# Fitting a minibinder to cytochrome c5

The surface this binder covers on cytochrome c5 from Povalibacter takes in a helix near the start of the chain, a second helical stretch with a tryptophan-bearing loop after it, and a loop containing neighbouring prolines. The binder is an 89-residue helical miniprotein.

Target sequence: MKLHRLILASGTASLGVLSSGAFSNTPARPADQIYQTYCAVCHATGWNGAPINGIKDDWESRAAAGFDSMLRNVKQGLNTMPPMGTCMDCSDAELQAAIEEMMKF

Starting binder: SRRRLLRLVAEIMDKQQKKIKELTKGLPKKAAEEVMIFFLKQNAPVVNAVLAVDDDEDDEDDEEEIEKVMKERMKKVLAFIEEKKKENQ

The predicted pose of the binder on its target:
Amino acid sequence: MKLHRLILASGTASLGVLSSGAFSNTPARPADQIYQTYCAVCHATGWNGAPINGIKDDWESRAAAGFDSMLRNVKQGLNTMPPMGTCMDCSDAELQAAIEEMMKF
Amino acid sequence: SRRRLLRLVAEIMDKQQKKIKELTKGLPKKAAEEVMIFFLKQNAPVVNAVLAVDDDEDDEDDEEEIEKVMKERMKKVLAFIEEKKKENQ
Repeated sequence: MKLHRLILASGTASLGVLSSGAFSNTPARPADQIYQTYCAVCHATGWNGAPINGIKDDWESRAAAGFDSMLRNVKQGLNTMPPMGTCMDCSDAELQAAIEEMMKF
Repeated sequence: SRRRLLRLVAEIMDKQQKKIKELTKGLPKKAAEEVMIFFLKQNAPVVNAVLAVDDDEDDEDDEEEIEKVMKERMKKVLAFIEEKKKENQ
């Protein structure tokens, strides 16, 4: 499928919250959806030295600091990674699952 | 190839980030952060489309399309920066 058609097909639908309004306690969205929507722009490309999704060597030292440390870094932001990884409505569980998704070697 | 297209996206983002940093230099740190978040959100659909591309497809048309789309999205980022400048003067 041509890239142009992929961009057109996914653009509007992937931006919307399935229910309108702000939800702080909605059911957890799938980790791969959170990754694709908010994290992949940096973590698929390696932009600004972001550890690349699924590349073990990129994640080793960060994993050694522990999962709680990684979750705190996502929430506060770290270097060029924005706070919440740009997902301002993500729960802790959603952020945790997205981190775990990127570390599936 | 998908890897070549992802590398191209990252290269374009590097160039665009340099311009964004120049234009946001006088903004409060919080406003500059909001601009960067908006920049990332503008490029996320491009990266996801690249991830869905078959590795065996011809890259030439896709590279041209990536450059075109990212240039169009950068115009939105530039307009957003101007909004932030007005809000913070």

All structures and binding outcomes here come from computation, and none is measured. Each mutant is compared with its parent, the best design up to that point. Swaps are always in the binder, and the residues they touch belong to the target.

## 1. Positions 17, 52 and 54

Problem: Binder Gln17 rests on target Trp47 and hydrogen-bonds to target Asn48, Ala52 lies against target Leu6, and Asp54 has no lasting contact. If I introduce Gln17Val, Ala52Trp and Asp54Leu, does predicted binding go down?

Solution: Yes, it drops, and the parent stays. Val17 and Trp52 keep the packing, but valine cannot make the hydrogen bond, and binder Phe39 leaves target Trp47. Either loss may contribute.

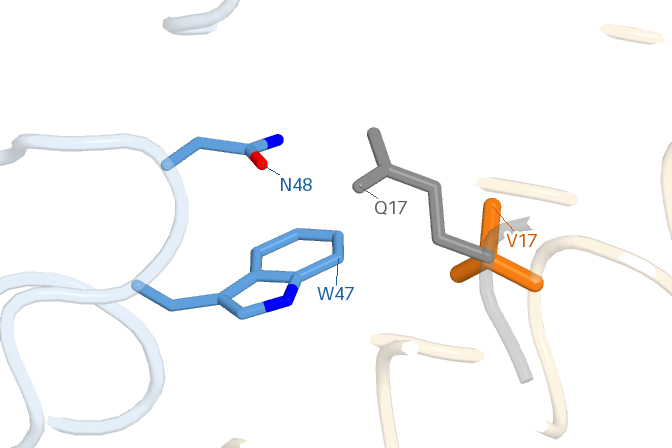
Gln17Val beside target Trp47 and Asn48, with the old side chain gray, the new one orange and target residues blue. Dashes in these pictures mark polar contacts in a single prediction; the text counts only contacts that most of the models share.

## 2. Positions 14 and 73

Problem: Binder Asp14 hydrogen-bonds to target Trp47, and Arg73 grazes target Ile7. What is the predicted effect of Asp14Thr with Arg73Lys?

Solution: Positive, and this mutant becomes the parent. Thr14 keeps the hydrogen bond, while Lys73 makes no lasting contact. An uncharged partner may be easier to bury beside tryptophan, though the contacts alone do not explain the gain.

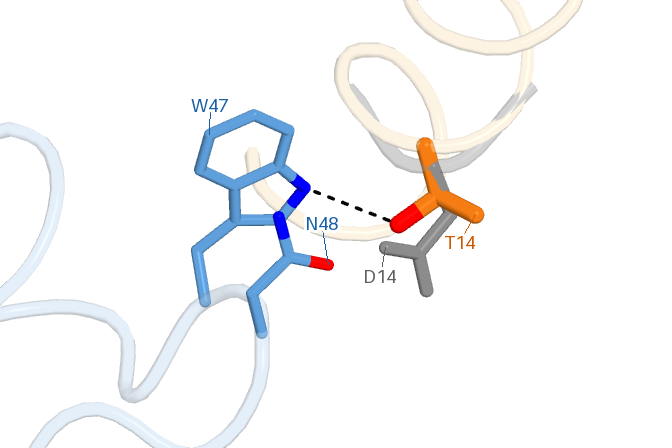
Asp14Thr with target Trp47 and Asn48.

## 3. Positions 44 and 66

Problem: Binder Ala44 lightly touches target Thr37 and Val41, and Ile66 sits on target Leu3. Is Ala44Glu with Ile66Met neutral for predicted binding?

Solution: No, it is strongly detrimental. Glu44 presses on target Val41, Met66 only brushes Leu3, and binder contacts with target Cys42, Pro82 and Pro83 are lost. A long, charged side chain at 44 may push the surfaces apart.

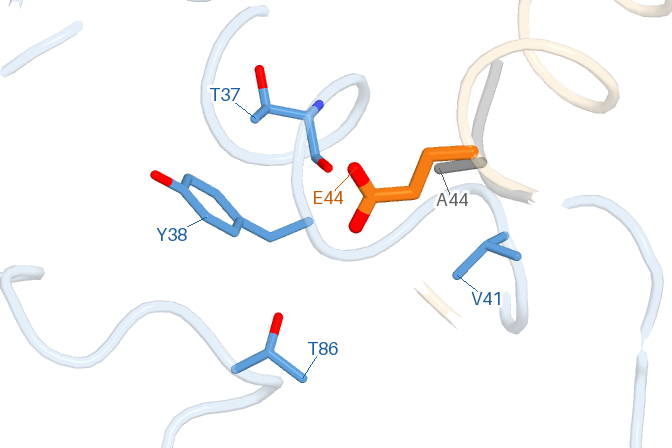
Ala44Glu among target Thr37, Tyr38, Val41 and Thr86.

## 4. Positions 17, 40 and 44

Problem: Binder Leu40 nestles among target Val41, Cys42, Trp47, Pro82 and Thr86. Gln17 meets target Trp47 and Asn48, and Ala44 grazes target Thr37 and Val41. Does combining Gln17Leu, Leu40Tyr and Ala44Lys help or hurt predicted binding?

Solution: It hurts badly. The mutant cannot be placed reliably on the target, so its contacts are unknown. Tyrosine and lysine may both crowd a snug site, and leucine cannot replace glutamine's hydrogen bond.

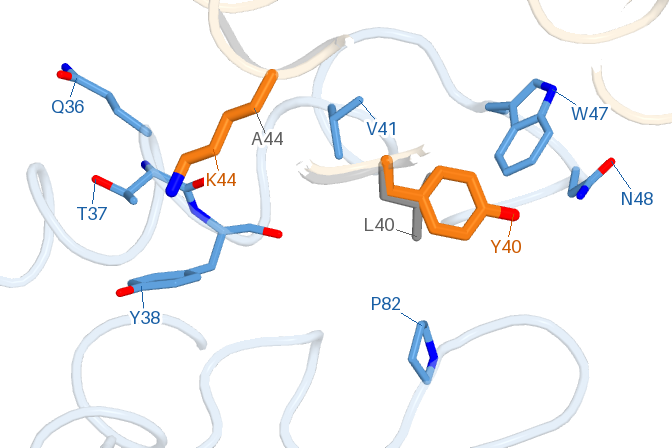
Leu40Tyr and Ala44Lys laid onto the parent's pose, near target Thr37, Val41, Trp47 and Pro82.

## 5. Positions 14, 44 and 49

Problem: Binder Thr14 hydrogen-bonds to target Trp47, Ala44 skims target Thr37 and Val41, and Ala49 lies on target Leu6 and Ile7. Do Thr14Glu, Ala44Asn and Ala49Leu leave predicted binding unchanged?

Solution: No, it falls steeply. Asn44 hydrogen-bonds to the target backbone at Gln36, Thr37, Ala40 and Val41, and Leu49 keeps alanine's partners. However, Glu14 loses its hydrogen bond, and binder Ala52 and Val69 leave the target's first helix. The new bonds apparently cannot offset the disruption.

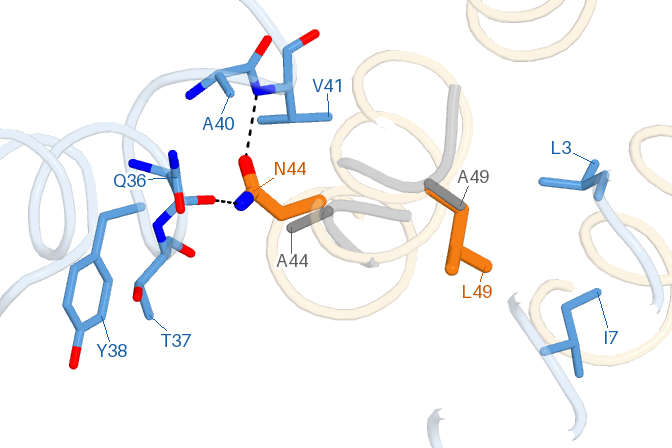
Ala44Asn and Ala49Leu with target Leu3, Ile7, Gln36, Thr37, Ala40 and Val41.

## 6. Positions 37, 48 and 52

Problem: Binder Ile37 covers target Pro82 and Thr86, Asn48 hydrogen-bonds to the backbone of target Gln36, and Ala52 touches target Leu6. If I introduce Ile37Tyr, Asn48Tyr and Ala52Trp, does predicted binding go down?

Solution: Yes, sharply. Tyr37 loses Pro82, Tyr48 reaches target Ser10 but gives up the hydrogen bond, and Trp52 stays on Leu6. Binder Gln17 and Leu40 also shed contacts, suggesting that the added bulk unseats the binder.

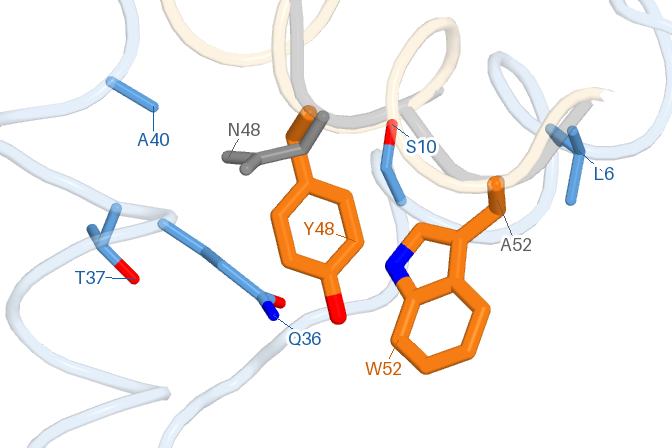
Asn48Tyr and Ala52Trp near target Leu6, Ser10 and Gln36.

## 7. Positions 39 and 54

Problem: Binder Phe39 leans on target Trp47, while Asp54 has no regular partner. What is the predicted effect of Phe39Trp with Asp54Asn?

Solution: Negative. Trp39 still meets Trp47, and Asn54 stays unengaged. Binder Leu40 loses target Cys42 and Trp47, and Gln17 loses its hydrogen bond, so the larger ring may displace its neighbours.

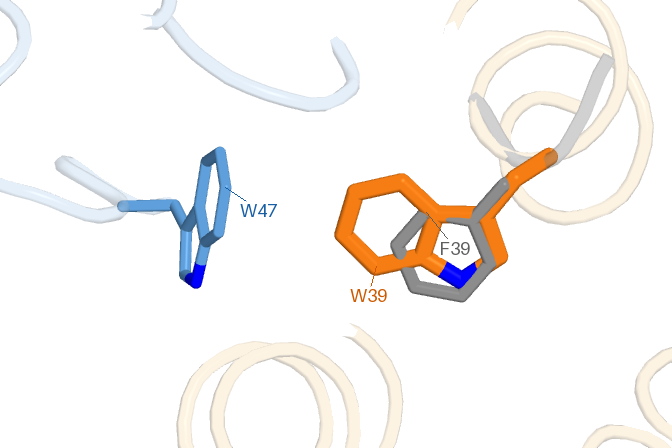
Phe39Trp against target Trp47.

## 8. Positions 13, 39 and 50

Problem: Binder Met13 spans target Val41 and Trp47, Phe39 also touches Trp47, and Val50 meets target Leu3. Are Met13Asp, Phe39Trp and Val50Trp together neutral for predicted binding?

Solution: No, they are highly detrimental, and no dependable complex emerges. Burying aspartate against a hydrophobic patch is probably costly, though the tryptophans may share the blame.

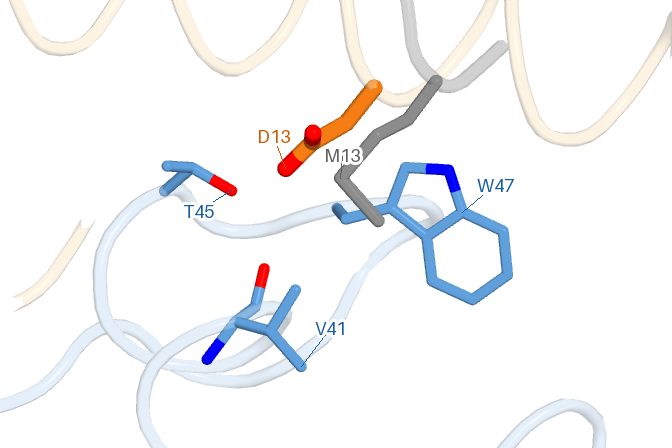
Met13Asp with target Val41, Thr45 and Trp47.

## 9. Positions 52 and 62

Problem: Binder Ala52 touches target Leu6, and Asp62 rests on target Leu3 and hydrogen-bonds to its backbone. Does Ala52Lys with Asp62Asn help or hurt predicted binding?

Solution: Neither, to any clear degree, so the parent stays. Both new residues keep their packing, although Asn62 lacks the hydrogen bond. That bond seems dispensable.

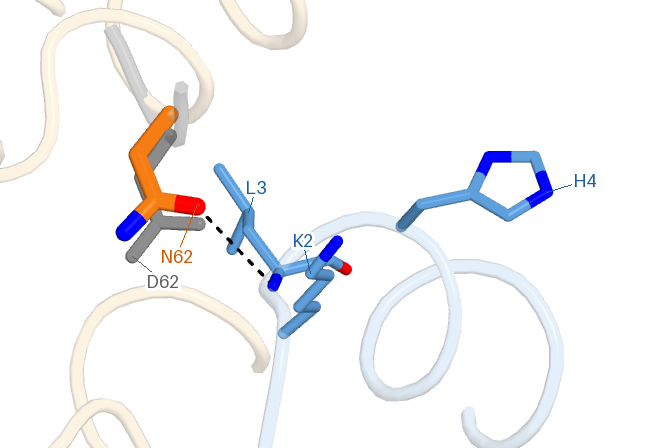
Asp62Asn beside target Lys2, Leu3 and His4.

## 10. Positions 6, 48 and 58

Problem: Binder Leu6 lies on target Thr45, Asn48 hydrogen-bonds to the backbone of target Gln36, and Asp58 has no lasting contact. Do Leu6Asn, Asn48Phe and Asp58Asn leave predicted binding unchanged?

Solution: No, it plunges, and the binder's position becomes uncertain. Like tyrosine in mutant 6, phenylalanine replaces a compact hydrogen-bonding group with a large ring. That makes position 48 a suspect, though neither mutant isolates it.

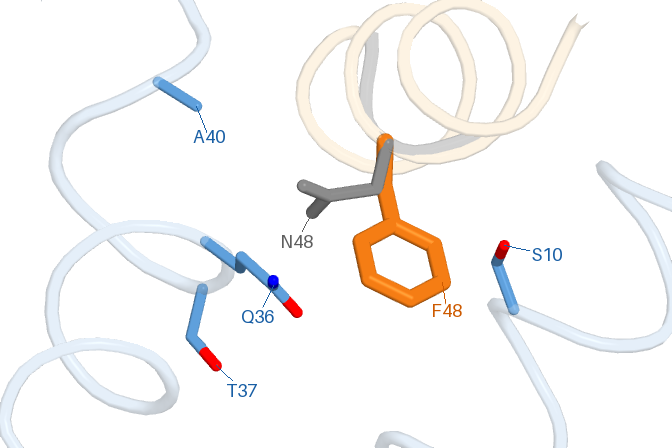
Asn48Phe near target Ser10, Gln36, Thr37 and Ala40.

## 11. Positions 10, 50 and 61

Problem: Binder Ala10 grazes target Thr45 and Trp47, Val50 sits on target Leu3, and Asp61 brushes target Lys2. If I introduce Ala10Leu, Val50Ile and Asp61Asn, does predicted binding go down?

Solution: Yes, it drops. Leu10 packs against Thr45 and Trp47, Ile50 keeps Leu3, and Asn61 loses touch. Binder Leu40 leaves target Cys42, and Val47 leaves target Ala40 and Thr45, so the new packing may come at the expense of the fit elsewhere.

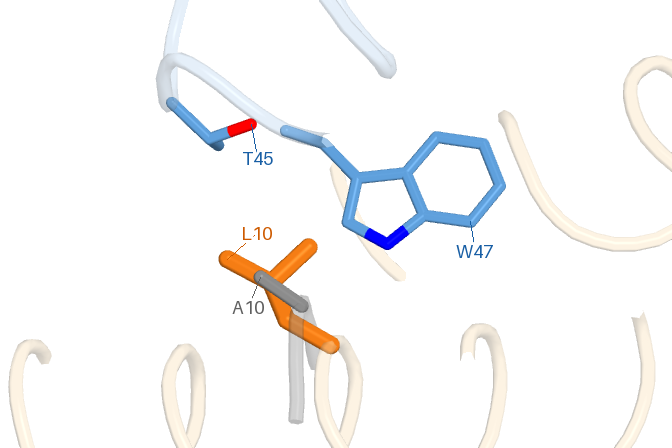
Ala10Leu with target Thr45 and Trp47.

## 12. Positions 6, 10 and 64

Problem: Binder Leu6 rests on target Thr45, Ala10 skims Thr45 and Trp47, and Glu64 has no regular partner. What is the predicted effect of Leu6Pro, Ala10Lys and Glu64Lys?

Solution: Positive, making this the new parent. Lys10 packs on target Thr45 and Trp47 and hydrogen-bonds to the Thr45 backbone. Pro6 hardly reaches the target, Lys64 stays unengaged, and binder Val47 and Leu51 lose contacts. Lysine may succeed by offering leucine-like packing plus a polar tip, but the accompanying swaps prevent a firm verdict.

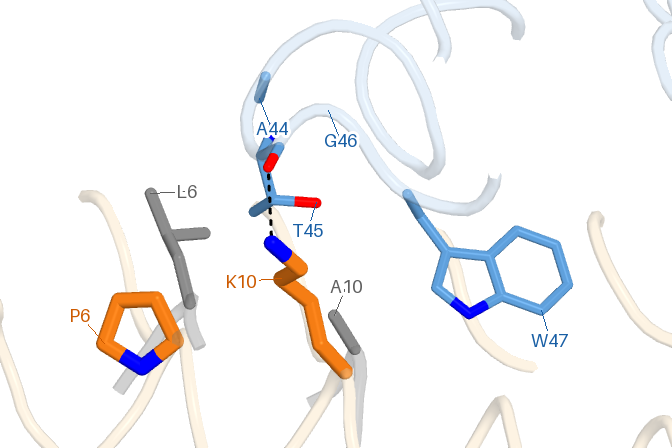
Ala10Lys and Leu6Pro beside target Ala44, Thr45, Gly46 and Trp47.

## 13. Positions 32, 36 and 41

Problem: Binder Lys41 lies against target Tyr38 and Thr86 and hydrogen-bonds to the Thr86 backbone. Ala32 and Met36 make no lasting contact. Are Ala32Lys, Met36Val and Lys41His together neutral for predicted binding?

Solution: No, they are beneficial, and all are carried forward. His41 keeps lysine's contacts and also hydrogen-bonds to the Thr86 side chain. Val36 brushes target Pro82, while Lys32 stays unengaged. Histidine's ring, which can donate and accept hydrogen bonds, is a plausible source of the gain.

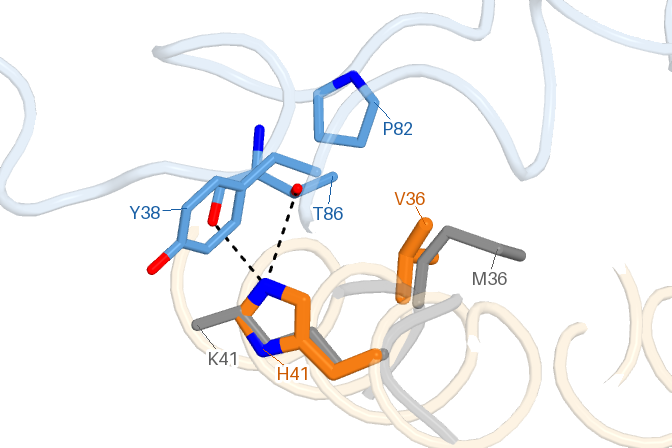
Lys41His and Met36Val with target Tyr38, Pro82 and Thr86.

## 14. Positions 36, 65 and 66

Problem: Binder Val36 grazes target Pro82, Glu65 rests on target His4, and Ile66 on target Leu3. Does combining Val36Ile, Glu65Leu and Ile66Ala help or hurt predicted binding?

Solution: Neither, so the parent stays. Ile36 still only grazes Pro82. Leu65 spreads across target Leu3, His4 and Ile7, and binder Val50, Leu51 and Ala52 gain contacts, but Ala66 scarcely reaches Leu3. The gains and the loss may cancel.

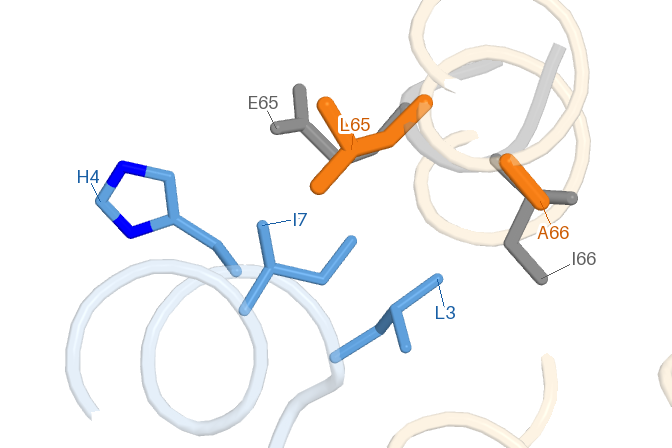
Glu65Leu and Ile66Ala against target Leu3, His4 and Ile7.

## 15. Positions 13 and 69

Problem: Binder Met13 covers target Val41 and Trp47, and Val69 touches target Ile7. Do Met13Asn and Val69Met leave predicted binding unchanged?

Solution: No, it falls a long way, with no trustworthy placement on the target. Asparagine is uncharged, so alongside mutant 8 this suggests that losing methionine's hydrophobic reach is itself costly. A role for Met69 cannot be excluded.

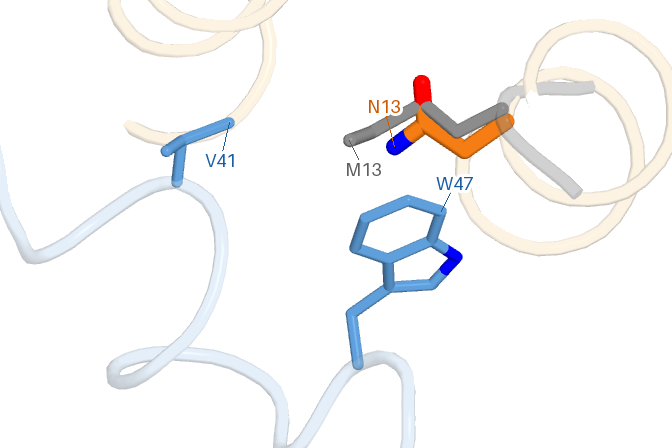
Met13Asn laid onto the parent's pose, beside target Val41 and Trp47.

## 16. Positions 33 and 44

Problem: Binder Glu33 lies on target Pro83, and Ala44 on target Val41. If I introduce Glu33Gly and Ala44Thr, does predicted binding go down?

Solution: Yes, heavily. Gly33 loses Pro83, Thr44 only grazes target Gln36, Thr37 and Val41, and binder Ile37 and Leu40 lose contacts. Even threonine may be too large here, and glycine may also loosen the helix.

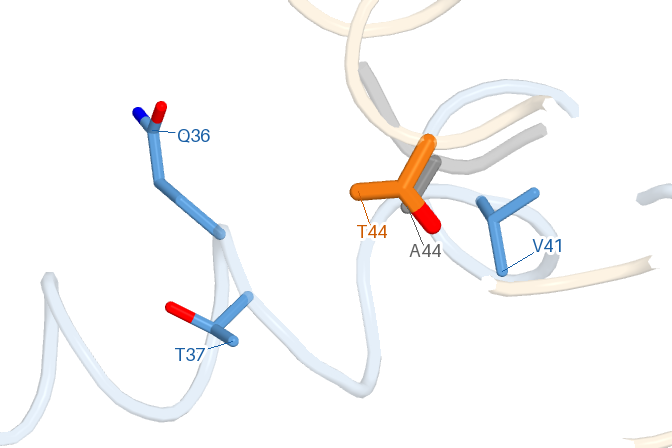
Ala44Thr near target Gln36, Thr37 and Val41.

## The best design

Mutant 13 is the best overall. It carries Leu6Pro, Ala10Lys, Asp14Thr, Ala32Lys, Met36Val, Lys41His, Glu64Lys and Arg73Lys, and is predicted to bind far better than the start, with a confidently modelled interface.

Its sequence: SRRRLPRLVKEIMTKQQKKIKELTKGLPKKAKEEVVIFFLHQNAPVVNAVLAVDDDEDDEDDEKEIEKVMKEKMKKVLAFIEEKKKENQ

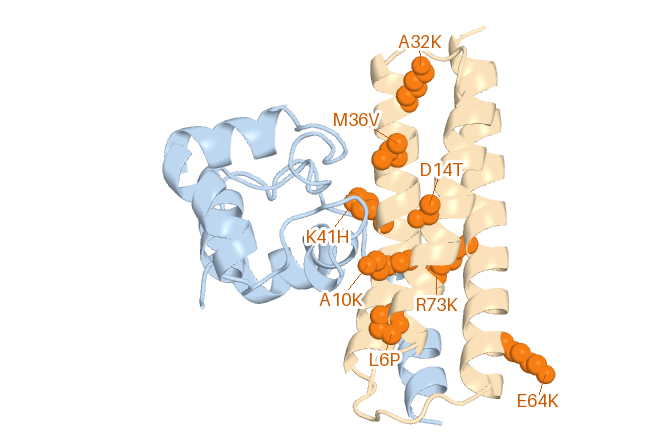
The whole final complex, with the target pale blue, the binder pale orange and side chains that differ from the start as orange spheres.

## What this target wants

The predictions favor a hydrophobic centre, with binder Met13, Phe39 and Leu40 around target Trp47 and Val41, and Ile37 on target Pro82 and Thr86. Around it they favor hydrogen-bonding side chains: Lys10 to the target Thr45 backbone, Thr14 to target Trp47, Gln17 to target Asn48, His41 to target Thr86, and Asn48 to the target Gln36 backbone. Binder Ala49, Val53, Ile66 and Val69 add nonpolar cover on the target's first helix, where some variation appears tolerated.

Since every mutant combines swaps, the cautions are inferences. The predictions argue against polar residues at binder position 13, nonpolar ones at 17, and bulky rings in place of Ile37, Phe39, Leu40 or Asn48. Most consistently, they favor a small alanine at binder position 44, beside target Val41: every mutant that enlarges it fares far worse.